Engineer: The target is a MarR family winged helix-turn-helix transcriptional regulator from Marinobacter.

Target sequence: MSLSQNASGLIKLANFQAKLLKKQDQWLAGHGISFKEFTIMLHLRQSPTRNMRRVDLAEAVGLSASGITRLLNPMQKIGLVDKEESARDARVSLVRLTEAGEALLADAEHSFNERTEAFMGLLTEGQRAALNELSATRI

Starting nanobody: EVQLVESGGGLVQPGGSLRLSCVGSGRRFRYFPIGWYRQAPGQEPEFLARIRSTGKTKYADSVKGRFTISRDLAKSTVYLQMDYLKPEDTAVYYCNAAKGYGGGDAWGQGTQVTVSS

Modelled complex:
Amino acid sequence: MSLSQNASGLIKLANFQAKLLKKQDQWLAGHGISFKEFTIMLHLRQSPTRNMRRVDLAEAVGLSASGITRLLNPMQKIGLVDKEESARDARVSLVRLTEAGEALLADAEHSFNERTEAFMGLLTEGQRAALNELSATRI
Amino acid sequence: EVQLVESGGGLVQPGGSLRLSCVGSGRRFRYFPIGWYRQAPGQEPEFLARIRSTGKTKYADSVKGRFTISRDLAKSTVYLQMDYLKPEDTAVYYCNAAKGYGGGDAWGQGTQVTVSS
Repeated sequence: MSLSQNASGLIKLANFQAKLLKKQDQWLAGHGISFKEFTIMLHLRQSPTRNMRRVDLAEAVGLSASGITRLLNPMQKIGLVDKEESARDARVSLVRLTEAGEALLADAEHSFNERTEAFMGLLTEGQRAALNELSATRI
Repeated sequence: EVQLVESGGGLVQPGGSLRLSCVGSGRRFRYFPIGWYRQAPGQEPEFLARIRSTGKTKYADSVKGRFTISRDLAKSTVYLQMDYLKPEDTAVYYCNAAKGYGGGDAWGQGTQVTVSS
């Protein structure tokens, strides 16, 4: 029994996303961060308190508890994020951007926006519309 | 990783001037607050000045008006201009990139400044 067209289509979509992630990493490489680190930093800046519990951050970026720790530890070592303890509960682990992290994120965001516009310009209007519709679909 | 190299130290007469340089390497140098500290033998390290990525500066009271910190982004260098030097300014001078509590600061190797007639 061979693979159906729909199954093949989903595999091709997964391959497309993998290639896009490689490009996004390349767009950010000059700033010294990966796309995953960039999304972590975006969530931290967007938080109303400018910090997040580690578990909430993991949920936001789609990572496991061990996955978020593997990214945050090196980010803290190189000075982009800090861990802080809640004054009310020492068992709560909060994460925030450092001053260097904020400054790097601003530069990275500018570069990412420019590269995104160039990439999206290579797509047809129909392809952009389909991407927007698909990304808005709940699964 | 941020690496720092100090230079510009030496022997100078009281009342003289020196300019110290802190050359930073690594992709992230420009984003870190860069500070200058000094340590004389048998004494605790003393904060002198800091320049933030925004350009904002802070000075210790002991050197305000005599020392000026500045930054040249194109050369990846932070300077400490030291004027009206006194014998008590004799110390090893270190630059520092502040990385937050968990990251540990990056430090240079130090440059000796000796103020003596």

Analyst: All structures and binding outcomes here are computed predictions, and none has been measured.

Engineer: The first mutant changes binder lysine 99, numbered sequentially in CDR3, to isoleucine. Would you keep it or drop it?

Analyst: The starting design has no reliable pose, so Lys99 has no assignable contacts. Drop the mutant; predicted binding suffers. Its placement is also uncertain, so contacts cannot explain the loss.

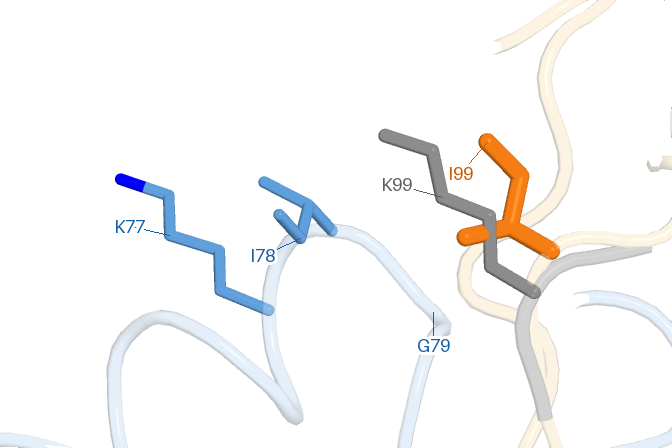
Lysine 99 to isoleucine near target Lys77, Ile78 and Gly79, with the old side chain gray, the new one orange and target residues blue. These views use one predicted model apiece and draw its polar contacts as dashes; the text follows the consensus of the predictions, so the two can differ.

Engineer: Should I prioritize lysine 99 to arginine instead?

Analyst: No, predicted binding falls below the start, again without a dependable pose. Arginine keeps the positive charge, so charge alone seems insufficient here.

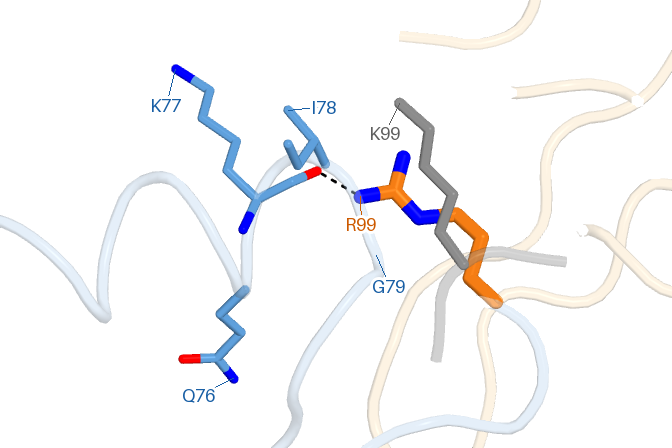
Lysine 99 to arginine near target Gln76, Lys77, Ile78 and Gly79.

Engineer: Would phenylalanine 32 to tyrosine in CDR1, together with glycine 102 to threonine in CDR3, change binding? Neither old residue has known contacts.

Analyst: Yes, this mutant is predicted to bind more strongly, and both replacements carry forward. A credible pose emerges. Tyr32 hydrogen-bonds to the backbone of target Ile78 and rests against Ala100, while Thr102 hydrogen-bonds to target Asp82 through both backbone and side chain. Each adds a hydroxyl that may help anchor its loop, but their contributions cannot be separated.

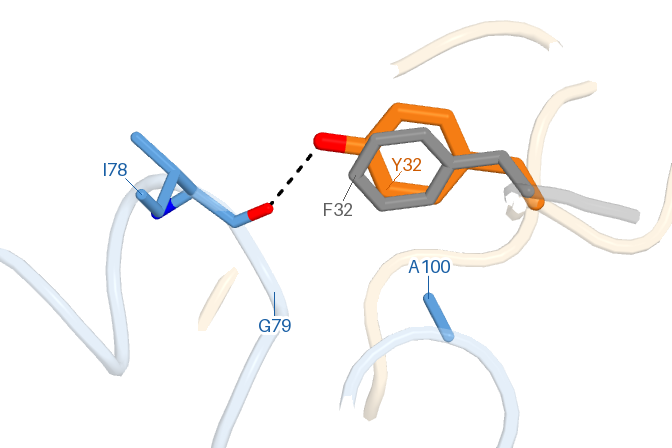
Phenylalanine 32 to tyrosine near target Ile78, Gly79 and Ala100.

Engineer: Binder Pro33 in CDR1 lies against target Glu99. Is proline 33 to arginine one to keep?

Analyst: Drop it; predicted binding weakens, and the pose becomes uncertain. Arginine could in principle pair with the glutamate, but proline's compact ring and constrained backbone may matter more.

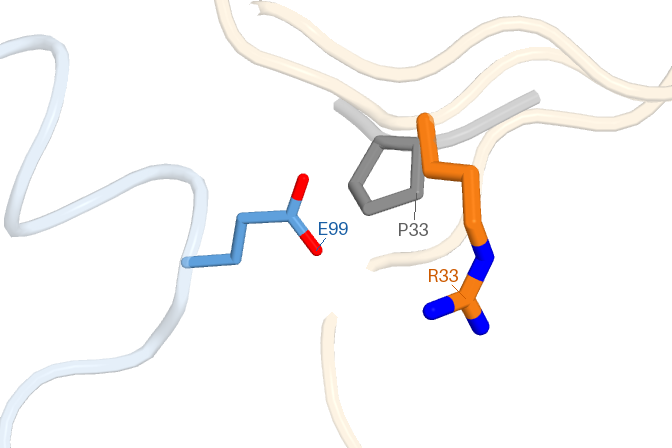
Proline 33 to arginine near target Glu99.

Engineer: Binder Tyr31, also in CDR1, lies along target Ala100, Ala103, Leu104 and Asp107, and hydrogen-bonds to that aspartate. Does tyrosine 31 to proline deserve priority?

Analyst: No, predicted binding falls sharply, with no trustworthy pose. Proline probably cannot cover this face of the target's helix, and it has no hydroxyl for Asp107.

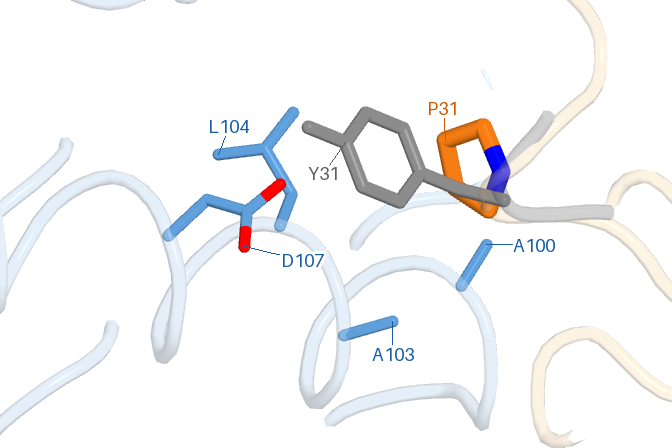
Tyrosine 31 to proline, laid onto the earlier design's pose, near target Ala100, Ala103, Leu104 and Asp107.

Engineer: Would tyrosine 31 to glycine bind any differently from the best design so far?

Analyst: Yes, much more weakly in the prediction, and again the placement is unclear. With both rigid proline and flexible glycine faring badly, the missing tyrosine side chain is the likely common cause.

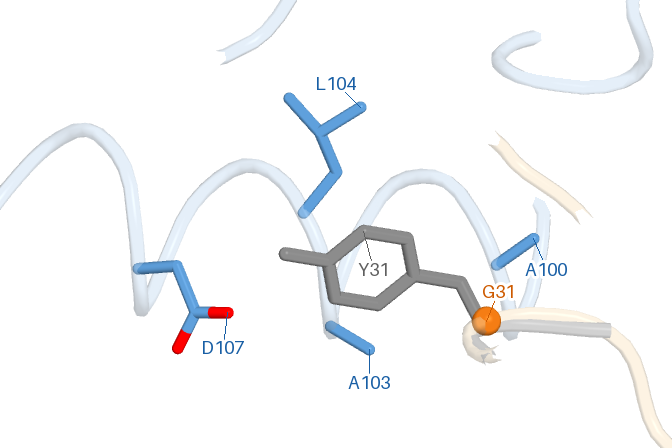
Tyrosine 31 to glycine, laid onto the earlier design's pose, near target Ala100, Ala103, Leu104 and Asp107.

Engineer: Binder Tyr101 in CDR3 makes only a backbone hydrogen bond to target Asp82. Keep or drop tyrosine 101 to lysine?

Analyst: Keep it; predicted binding improves greatly, making this the best design so far. The backbone bond remains, binder Lys99 now meets target Gly79, and Thr102 gains a hydrogen bond to target Gln76. The loop may sit better, and a positive charge may suit the neighborhood of Asp82, though no salt bridge appears.

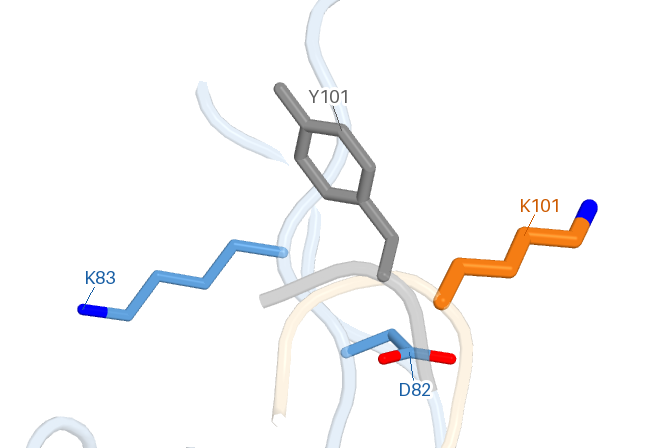
Tyrosine 101 to lysine near target Asp82 and Lys83.

Engineer: Starting from that lysine and its backbone bond, should I prioritize lysine 101 to leucine?

Analyst: No, predicted binding drops steeply. Leu101 keeps the bond and adds contact with Asp82, but Lys99 loses Gly79, and Thr102 loses a hydrogen bond to the backbone of target Lys83. Tyrosine, lysine and leucine all make the same backbone bond, so lysine's advantage probably lies in its charge or its effect on the loop.

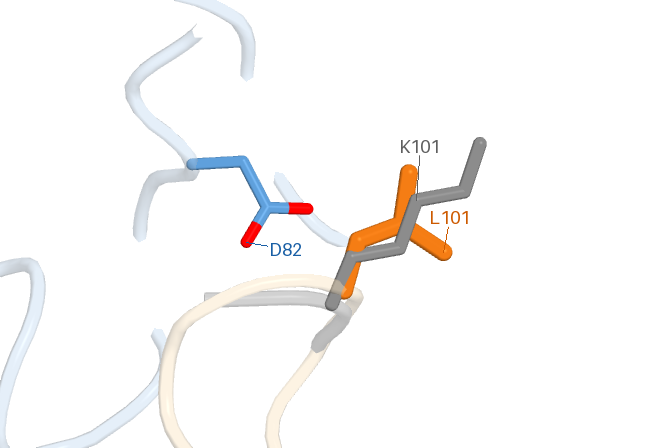
Lysine 101 to leucine near target Asp82.

Engineer: Binder Tyr32 bonds to the Ile78 backbone and touches Ala100. Would tyrosine 32 to tryptophan make a difference?

Analyst: Yes, expected binding is far weaker, and no convincing pose remains. The larger ring may not fit, and it lacks the hydroxyl that reaches Ile78.

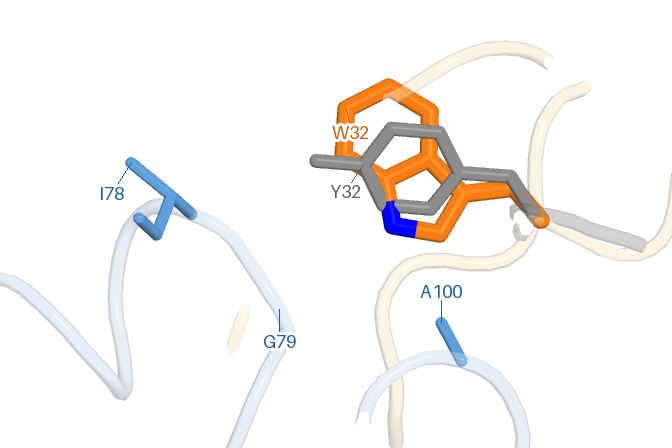
Tyrosine 32 to tryptophan near target Ile78, Gly79 and Ala100.

Engineer: Binder Lys99 hydrogen-bonds to the backbone of target Lys77 and lies against Ile78 and Gly79, while binder Gly100 just grazes Asp82 and Thr98. Would you keep lysine 99 to leucine with glycine 100 to threonine?

Analyst: Drop the pair; predicted binding suffers. Leu99 only brushes its neighbors and cannot make the hydrogen bond. Thr100 gains contact with Asp82, and Tyr32 with Ile78, but Thr102 loses its packing against Gln76 and its bond to Lys83. Losing lysine's amine is a plausible cause, consistent with the earlier replacements there, though Thr100 may share the blame.

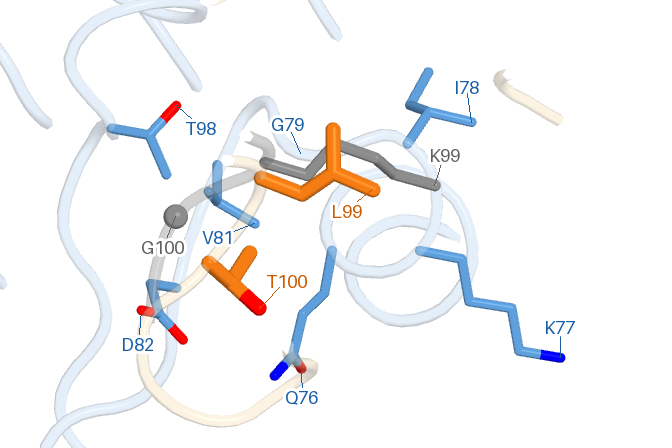
Lysine 99 to leucine and glycine 100 to threonine near target residues including Lys77, Ile78, Gly79, Asp82 and Thr98.

Engineer: Binder Tyr31 still covers its helical patch and now hydrogen-bonds to target His31 as well as Asp107. Should tyrosine 31 to arginine be a priority?

Analyst: No, computed binding falls a long way, and the pose is no longer reliable. Arginine offers length and a charge opposite to Asp107, but the alanines and leucine apparently prefer an aromatic ring.

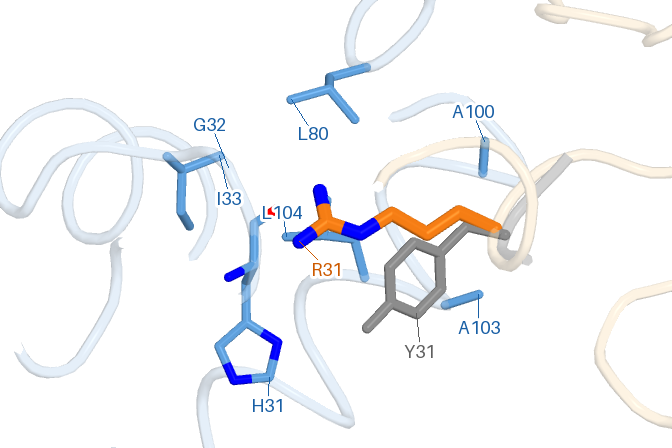
Tyrosine 31 to arginine, laid onto the earlier design's pose, near target residues including His31, Ala100, Ala103 and Leu104.

Engineer: With Pro33 still against target Glu99, would proline 33 to tyrosine alter binding?

Analyst: Yes, it is predicted to bind far more weakly, with no settled placement. Like arginine, tyrosine is bulky and frees the backbone, so crowding or a changed loop shape could explain both results.

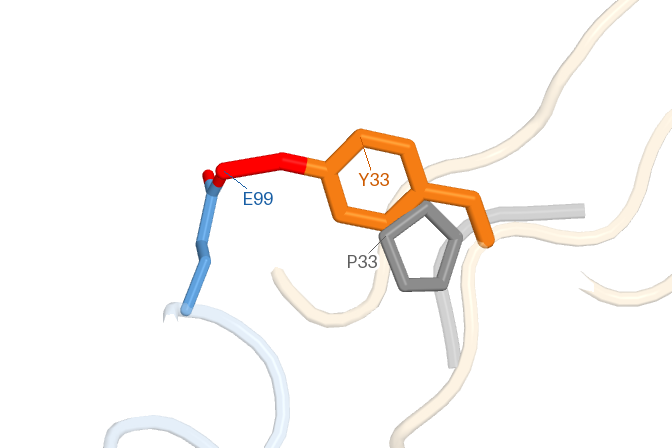
Proline 33 to tyrosine near target Glu99.

Engineer: Binder Arg27 in CDR1 hydrogen-bonds to the backbone of target Ala29 and touches Gly32. Keep or drop arginine 27 to leucine?

Analyst: Either way; predicted binding hardly shifts, and Arg27 stays. Leucine merely skims Ala29, Gly30 and Gly32, so the lost hydrogen bond seems to contribute little.

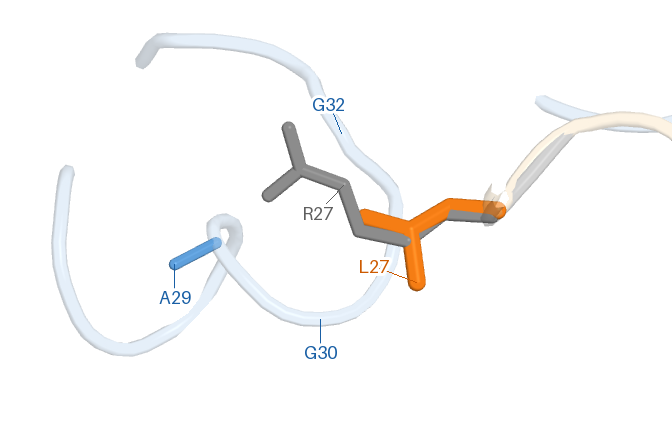
Arginine 27 to leucine near target Ala29, Gly30 and Gly32.

Engineer: Binder Thr102 hydrogen-bonds to target Gln76 and Asp82 through both backbone and side chain, bonds to the Lys83 backbone, and rests against Gln76. Should I prioritize threonine 102 to arginine?

Analyst: No, predicted binding falls. Arg102 lies against Gln76 and Lys83, but only its backbone bond to Asp82 survives. A short hydroxyl side chain probably reaches these nearby partners better than a long charged one.

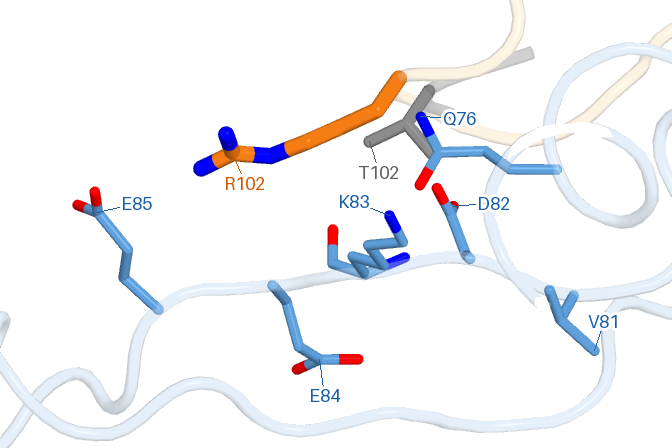
Threonine 102 to arginine near target residues including Gln76, Asp82 and Lys83.

Engineer: Binder Arg28 in CDR1 hydrogen-bonds to the backbone of target Gly32 and contacts Ile78 and Leu104. Would arginine 28 to phenylalanine bind any differently?

Analyst: Yes, more strongly by prediction, and it becomes the best design so far. Phe28 nestles against Gly32, Ile78, Leu80 and Leu104. Covering this hydrophobic patch appears to outweigh losing both the hydrogen bond and Lys99's contact with Gly79.

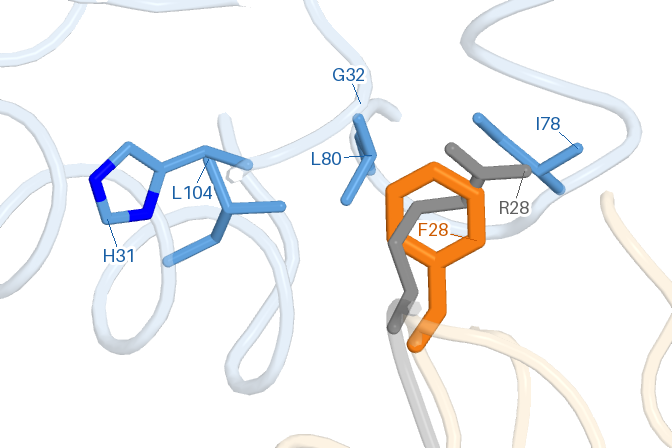
Arginine 28 to phenylalanine near target His31, Gly32, Ile78, Leu80 and Leu104.

Engineer: With Phe28 on that patch, would you keep or drop phenylalanine 28 to leucine?

Analyst: Drop it; predicted binding suffers. Leu28 still reaches Ile78 and Leu80 but loses Gly32 and Leu104, suggesting that the ring's breadth matters along with its hydrophobicity.

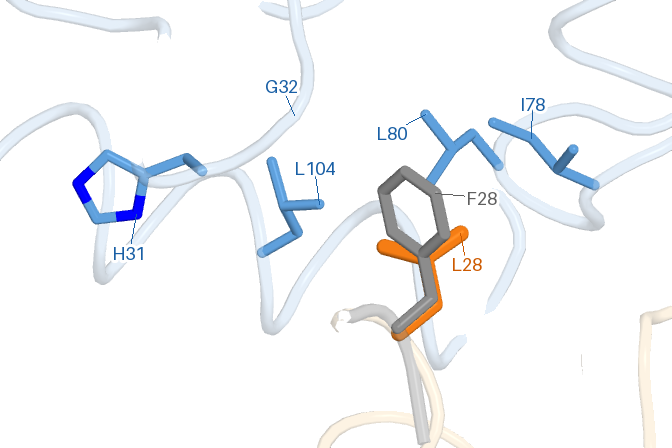
Phenylalanine 28 to leucine near target His31, Gly32, Ile78, Leu80 and Leu104.

Engineer: Which design is best overall?

Analyst: The one combining arginine 28 to phenylalanine, phenylalanine 32 to tyrosine, tyrosine 101 to lysine and glycine 102 to threonine. It is predicted to bind far better than the start, with moderate confidence in its interface.

Final sequence: EVQLVESGGGLVQPGGSLRLSCVGSGRFFRYYPIGWYRQAPGQEPEFLARIRSTGKTKYADSVKGRFTISRDLAKSTVYLQMDYLKPEDTAVYYCNAAKGKTGGDAWGQGTQVTVSS

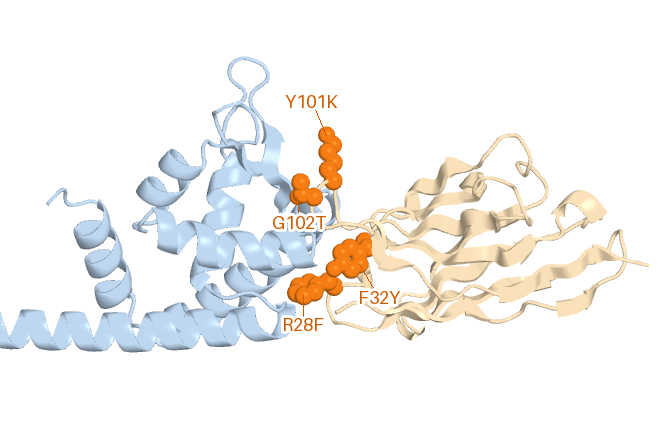
The final complex, with the target pale blue, the binder pale orange and side chains that differ from the start as orange spheres.

Engineer: What does this target want from a binder?

Analyst: In CDR1, the predictions favor aromatics of the right size: Phe28 on the target's Ile78, Leu80 and Leu104 patch, Tyr31 along the helix from Ala100 to Asp107, and Tyr32 bonding to the Ile78 backbone. Compact Pro33 suits the spot beside target Glu99, which also forms a salt bridge with binder Arg52 in CDR2, a position left untested.

In CDR3, they favor polar residues: Lys99 reaching the target's Lys77 backbone, Lys101 beside Asp82, and Thr102 offering that aspartate a hydroxyl. Binder position 27 tolerates leucine.

They argue against losing Tyr31, enlarging positions 32 or 33 beyond tyrosine and proline, shrinking Phe28, or making either CDR3 lysine hydrophobic. A nearby acidic residue is not reason enough for arginine, which lowers predicted binding at binder positions 31, 33 and 102.